# Mutational analysis of a minibinder against a sigma-70 region 4 family protein

The target is a sigma-70, region 4 family protein from Verrucomicrobiota.

Target sequence: MVVLEDQLLLRDLLSSLAVTIPGIMVVGEALEGREALKLCEEEKPDIVMFEMYLPGLNGIEILRQYSPKNPGTRFIAISANFTPDSIRELLELGCHGIVSKSSSAAKLKEGLREVKSGSGYLCPICASLLRESHLVGSAVAKKKNRLSNREREVLQAVAEGFSTKQIAEMLEVSVKTIEAHRANLMKKLDARSAVELTRCAFELGIIELPGQSKPAAYTMPT

Starting binder sequence: QKYTEDQLKALDFDLNKGPVYRTVVVKEENYEQFKKDLLEKIKSNNPDYYAKIYYYPDNPSETVAVHRVFSRKDPGEVLGLFTIFIVN

Predicted complex (target, then binder):
């Protein structure tokens, strides 16, 4: 399996926990989403454990882009910041395991064993979020589904504060190609500036606002 | 029939009018009948529509059955998502 997590201490702990399960071997690790996608392409892992939000390319984008080309690969998502909409999107993409970072180590091990055996796993916290949501069609999901893979990648990079030149370097394409994607994004999202694109990225759940994405278990009143 | 109001609402949809998302709780003893009625409703919307079903068993108590609805004419696009909490 591979472990995709941008917090180094947590990545090392997740890898150490995973190898305690018989038959699991960690063959690679990544801190950044583009590096993570290359790692998956090189290693062809049976299992990908991923954080939803990774620098450069979100873990959910790796699921979206890699899973259709690699039907034997199983995905387990980990995040502190699942919402009903993000859980629904993972289920639409055929994600096998969904585990909140507010869960115990025992629940994560349970999830890994279920996914390894070919079953799904939905941790109790995520199951409760989804059960209570009463989801009925989402305008946010509808807008995100209209963006191409490349447009979502560019939107994330704009929202992370990269210049057009930096994005062109990251994606190994021309500056003119990135300018075209930005123009298409502005048209599709009815946005007139990079600031408005960043707001759209937040509304679409592509980025998180600092200090508002933590689980309730970590936010104690003082 | 024997369905709750929430279960009847979960079966009241038209996939031709846009994406359909439903979350519902069903007793284990009633799940096979609910699954049958759901699949019949999906097919009644269009004979090319079908569901891929994936199970998320949970320890200790409830299984989640996720029905992802597709068209045979465009199998890359999910038309509906039915999340069924199967309880004892």
């Amino acid at each position: 399996m591979v472990v995709l997590e941008d917090q180094l201490l947590l990545r090392d702990l997740l890898s150490s926990l995973a190898v305690t399960i018989p038959g699991i071997m960690v063959v690679g690790e990544a801190l950044e989403g583009r590096e993570a996608l290359k790692l998956c392409e090189e290693e062809k892992p049976d299992i990908v454990m991923f954080e939803m939000y990774l620098p450069g390319l979100n873990g959910i984008e790796i699921l979206r882009q890699y899973s259709p080309k690699n039907p034997g690969t199983r995905f387990i998502a980990i995040s502190a910041n699942f919402t009903p909409d993000s859980i629904r999107e993972l289920l639409e993409l055929g994600c096998h395991g969904i585990v909140s970072k507010s869960s115990s180590a025992a629940k994560l091990k349970e999830g890994l064993r279920e996914v390894k055996s070919g079953s799904g796993y939905l941790c109790p916290i995520c199951a409760s979020l989804l059960r209570e949501s009463h989801l009925v069609g989402s305008a946010v999901a509808k807008k995100k589904n209209r963006l191409s893979n490349r447009e979502r990648e560019v939107l994330q990079a704009v929202a992370e504060g990269f210049s057009t030149k930096q994005i062109a370097e990251m994606l190994e394409v021309s500056v003119k190609t990135i300018e075209a994607h930005r123009a298409n994004l502005m048209k599709k999202l009815d946005a007139r500036s990079a600031v408005e694109l960043t707001r759209c990225a937040f509304e679409l759940g592509i980025i998180e606002l600092p200090g508002q994405s933590k689980p309730a278990a970590y936010t104690m009143p003082t | 029939q024997k369905y709750t109001e929430d279960q009847l609402k979960a079966l009241d949809f038209d996939l031709n009018k846009g994406p359909v998302y439903r979350t519902v709780v069903v007793k284990e003893e009633n799940y096979e009948q609910f699954k049958k009625d759901l699949l019949e409703k999906i097919k009644s919307n269009n004979p090319d529509y079908y569901a891929k079903i994936y199970y998320y068993p949970d320890n200790p108590s409830e299984t989640v059955a996720v029905h992802r609805v597709f068209s045979r004419k465009d199998p890359g696009e999910v038309l509906g998502l039915f999340t069924i909490f199967i309880v004892n």

All structures and outcomes below are computed predictions, untested by experiment.

## 1. Y56→F and R68→Y

Binder Y56, on strand 2, lies against target L91, H96 and G120–L122 and hydrogen-bonds to the C95 backbone. Binder R68, on strand 3, bonds to the backbone of target E92. Mutating both is predicted to destabilize the complex greatly. No reliable pose emerges, so loss of the two hydrogen bonds is only a possible cause.

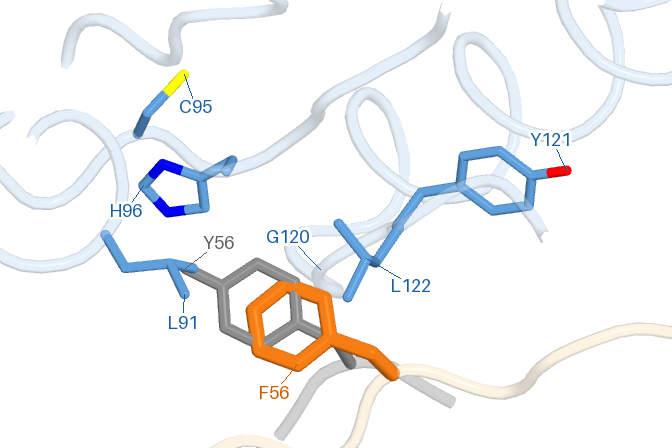
Y56→F, with the old side chain gray, the new one orange and target residues, including L91, C95 and H96, blue. In every panel, a dashed line is a polar contact in that particular model; the text follows the consensus of the predictions, so the two can differ.

## 2. Y54→R

On strand 2, binder Y54 contacts target H96, S119 and G120 and hydrogen-bonds to the G118–G120 backbone. Predicted affinity is much higher with arginine, and this design becomes the parent. R54 still touches H96 and G120 but now bonds to H96 and the G94 backbone. Its flexible chain and multiple donors probably suit these acceptors.

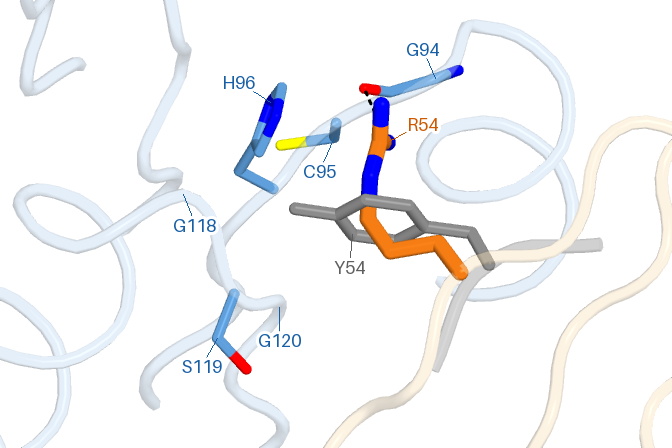
Y54→R beside target G94–H96 and G118–G120.

## 3. R54→W and E62→L

In the parent, R54 bonds to target G94 and H96, while E62 on strand 3 forms a salt bridge with target R131. The design ranks far worse. W54 merely rests on H96, L62 has no stable partner, and binder R68 and V78 lose their packing against target E92. Hydrophobic side chains apparently cannot replace one or both polar links.

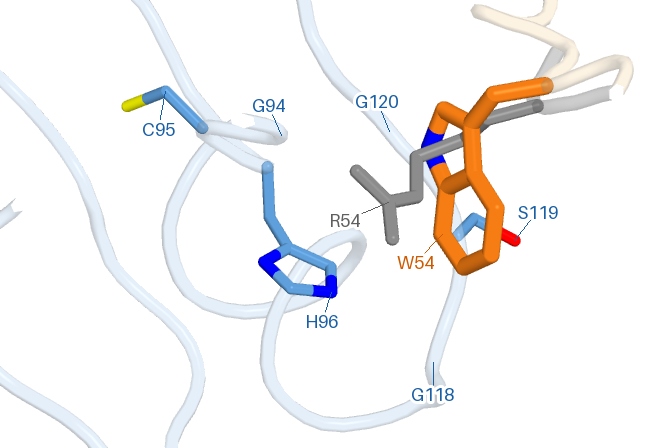
R54→W near target G94, H96 and G120.

## 4. Y21→N and P57→L

Binder Y21, on strand 1, touches target R88 and hydrogen-bonds to E92; binder P57, on strand 2, grazes target E114 and S119–L122. The pair is predicted to diminish binding sharply. The binder cannot be placed with confidence, so contacts offer no explanation.

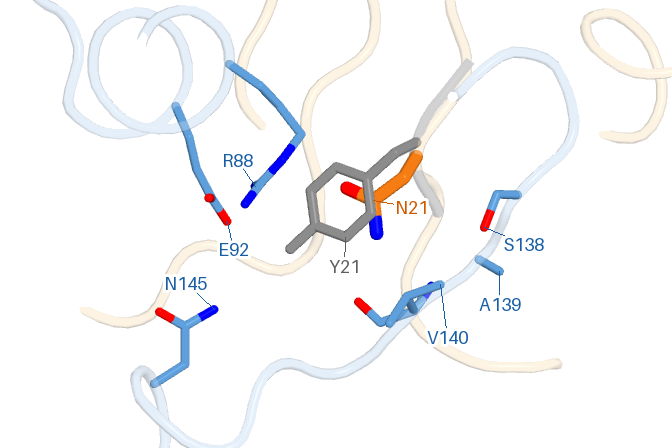
Y21→N laid onto the parent's pose, near target R88, E92 and S138.

## 5. F85→N

From strand 4, binder F85 covers A127, L130 and R131 on a target helix. With asparagine, predicted affinity is lower. N85 reaches only R131, and although binder V64 gains contact with target L122, a small polar group probably leaves the helix's nonpolar surface poorly covered.

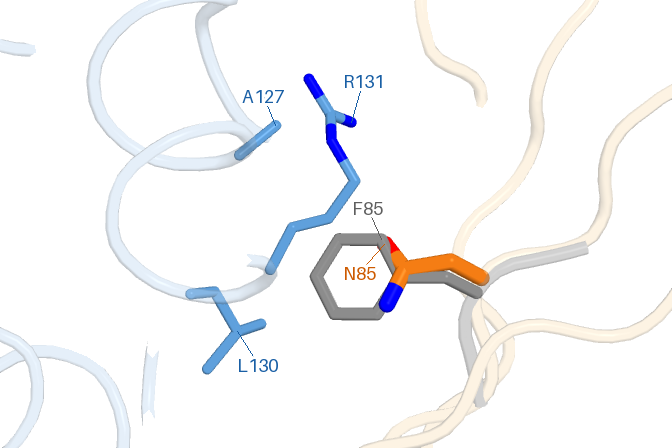
F85→N facing target A127, L130 and R131.

## 6. R22→N and Y56→L

Binder R22, on strand 1, makes no lasting target contact, whereas Y56 spans target L91, C95, H96 and G120–L122. Together the mutations are predicted to destabilize the complex strongly. N22 remains unengaged, and L56 keeps only G120–L122, with binder R54 now bonding to C95. The missing tyrosine ring and hydroxyl are the likelier cause, though neither mutation is tested alone.

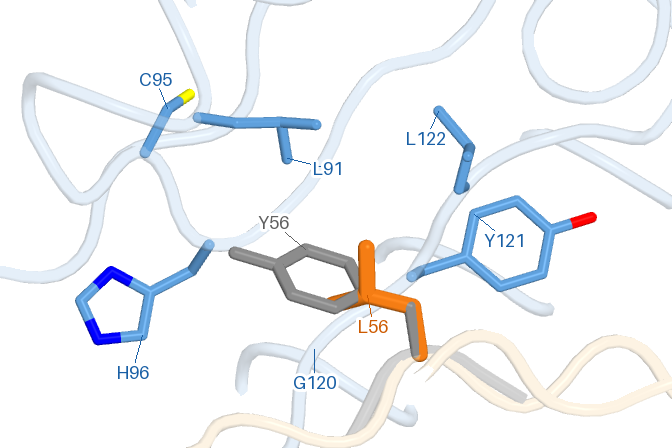
Y56→L among target L91, C95, H96 and G120–L122.

## 7. Y55→E and D58→I

Both positions lie on binder strand 2, where Y55 pairs backbone to backbone with target G120 and D58 touches target P124. The design ranks better and becomes the parent. E55 preserves the pairing, while I58 contacts both P124 and A127. A hydrophobic side chain plausibly suits this patch better than a carboxylate, although E55 may also contribute.

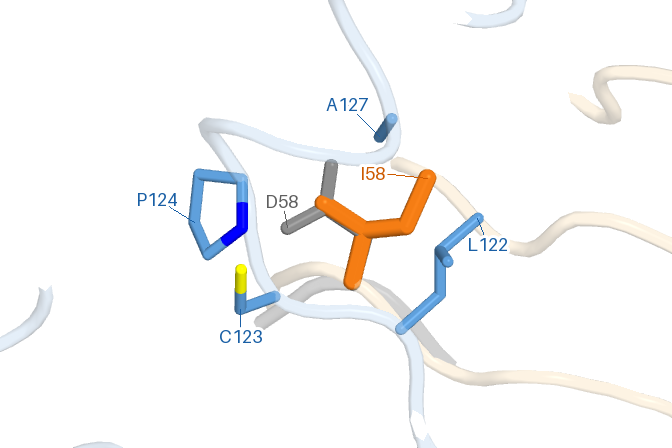
D58→I beside target L122, P124 and A127.

## 8. R68→K

Binder R68 lies against target E92 and G94 and hydrogen-bonds to the E92 backbone. Lysine is predicted to diminish binding. K68 retains the bond but loses G94; binder Y21 also releases E92, and R54 releases target G120. Positive charge alone seems insufficient, and the broader guanidinium group may help seat neighboring contacts.

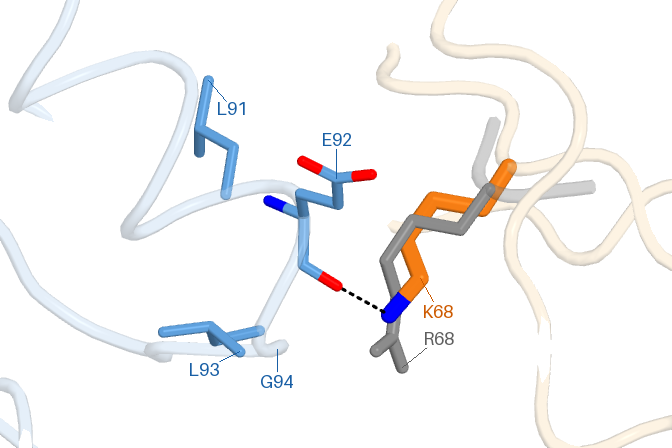
R68→K alongside target L91–G94.

## 9. E55→Y and V64→A

Binder E55 pairs with target G120 through its backbone, and V64, on strand 3, only brushes target L122. The mutations are predicted to boost binding, and both pass into the parent. The restored Y55 keeps the pairing and A64 still brushes L122, but binder P57 gains a backbone hydrogen bond with L122 and I58 now packs against it. The smaller alanine may let strand 2 settle closer, though its effect is not separated from the tyrosine's.

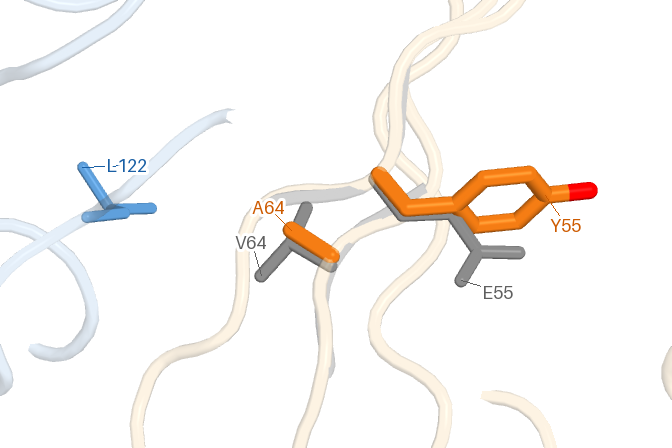
E55→Y and V64→A with target L122.

## 10. Y21→S and E29→K

Binder Y21 rests on target R88 and bonds to E92, while E29, on binder helix 2, has no persistent target contact. Predicted affinity is essentially unchanged, and the parent is retained. S21 just skims target R88, V136 and G137, and K29 stays unengaged, suggesting that the tyrosine's contacts are dispensable.

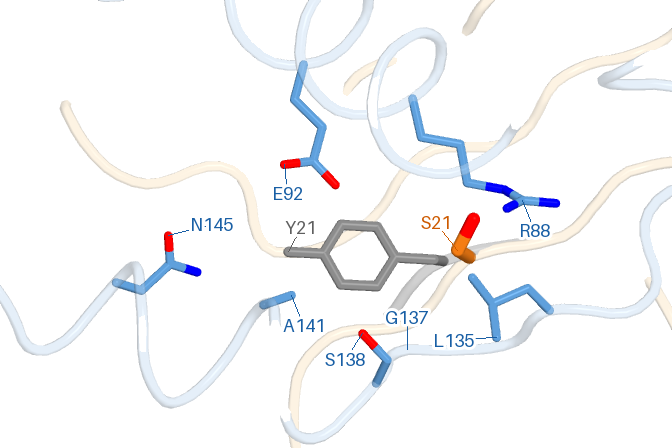
Y21→S near target R88, E92 and G137.

## 11. Y21→Q and I58→L

The parent's Y21 engages target R88 and E92, and its I58 covers target L122, P124 and A127. This design ranks worse. Q21 touches target R88 and G137, L58 loses P124, and the backbone bond between binder P57 and L122 disappears. Since position 21 accepts serine, the altered branching at 58 is the more probable cause.

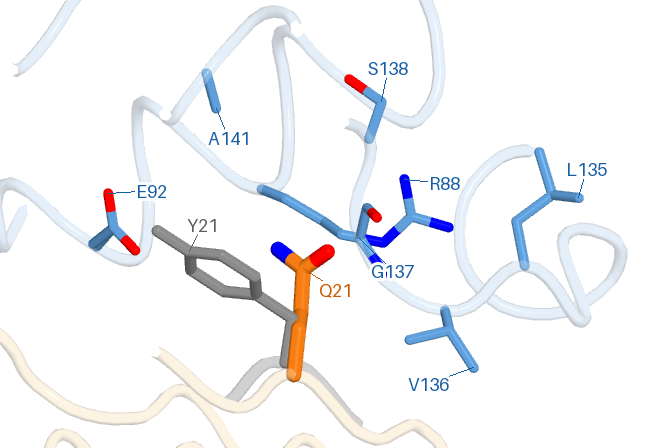
Y21→Q near target R88, E92 and L135–S138.

## 12. R22→A and R68→L

Binder R22 makes marginal contact with target L135, while R68 holds target E92 and G94. Predicted affinity is far lower for the double mutant. A22 remains marginal, L68 loses steady contact, and the binder shifts. Its H67 meets target L91, but the bonds from R54 to target H96 and from P57 to target L122 break. Leucine's side chain cannot donate a hydrogen bond, which probably removes an anchor for the pose.

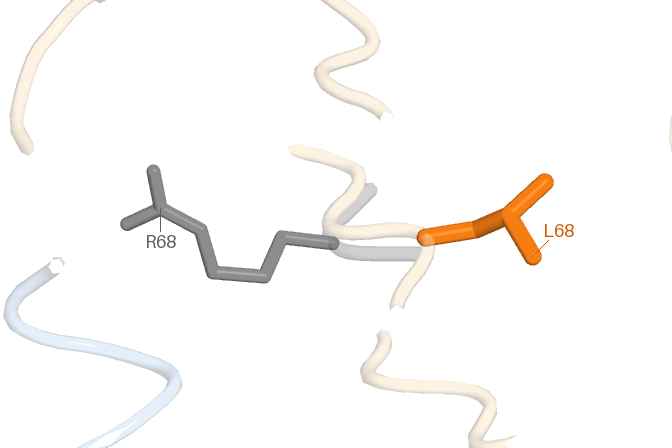
R68→L with the parent laid onto the new pose and no target residue near enough to draw.

## 13. Y21→P and L81→A

Binder Y21 and L81 both meet target R88 and E92, and L81, on strand 4, also touches target L91. The design ranks about level with the parent and is not carried forward. P21 contacts target L135, and A81 scarcely reaches E92. New contacts may compensate: binder V20 pairs with the target V136 backbone, R22 leans on V136, and T23 meets target L130.

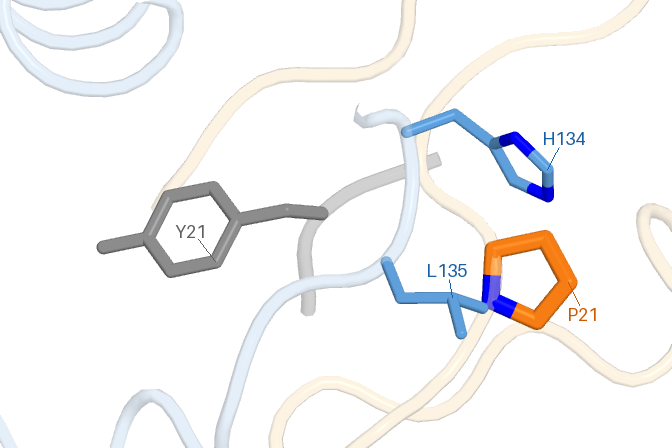
Y21→P with the parent laid onto the new pose, near target H134 and L135.

## 14. Y21→L and F85→M

Binder Y21 contacts target R88 and E92, and F85 sits over target A127, L130 and R131. Predicted binding is about the same, so the parent stands. L21 makes only glancing contacts, while M85 keeps A127 and R131. Methionine apparently supplies nonpolar cover that asparagine does not.

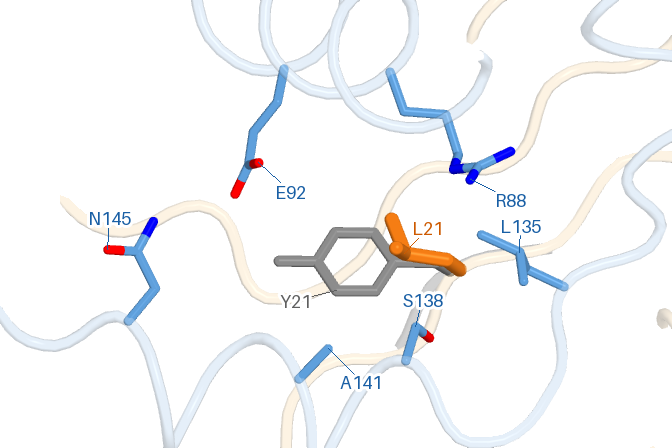
Y21→L near target R88, E92, L135 and S138.

## 15. L81→I

Binder L81 packs against target R88, L91 and E92. Isoleucine leaves the predicted stability of the complex roughly unchanged and is not adopted. I81 retains only E92, while binder T23 gains target L130, suggesting that exact shape matters little here.

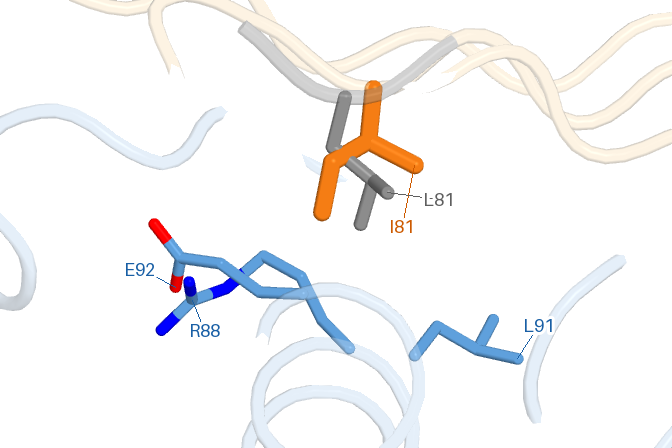
L81→I facing target R88, L91 and E92.

## Final design and target preferences

Design 9 is the best overall. It differs from the start by Y54→R, D58→I and V64→A, and its predicted affinity is much higher, with a confidently modelled interface.

Final binder sequence: QKYTEDQLKALDFDLNKGPVYRTVVVKEENYEQFKKDLLEKIKSNNPDYYAKIRYYPINPSETAAVHRVFSRKDPGEVLGLFTIFIVN

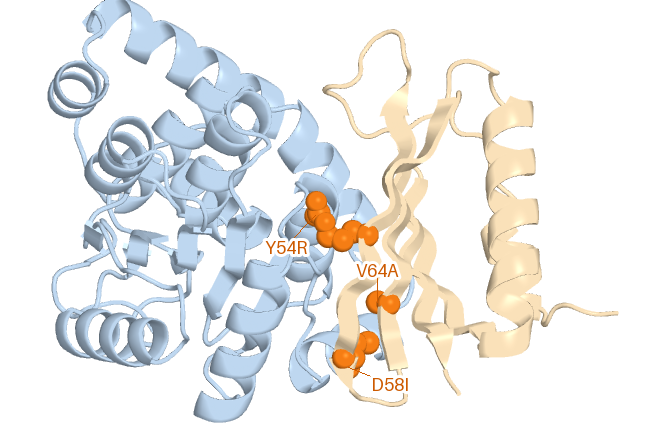
The final complex, with the target pale blue, the binder pale orange and side chains that differ from the start as orange spheres.

The predictions favor a binder whose strand 2 pairs with the backbone of target G120 and L122 through positions 55 and 57. Along that strand they favor arginine at 54 for target G94 and H96, tyrosine at 56 for L91 and C95, and isoleucine at 58 for L122, P124 and A127, perhaps helped by a small residue at 64. On the other strands, they favor arginine at 68 against target E92 and G94, a large nonpolar residue at 85 over A127 and R131, and possibly glutamate at 62 opposite R131.

Binder positions 21 and 81 accept several replacements. The predictions argue against lysine at 68 and asparagine at 85. On the less direct evidence of paired mutations, they also disfavor hydrophobic or aromatic replacements for R54 and R68, and leucine at 56, 57, 58 or 62.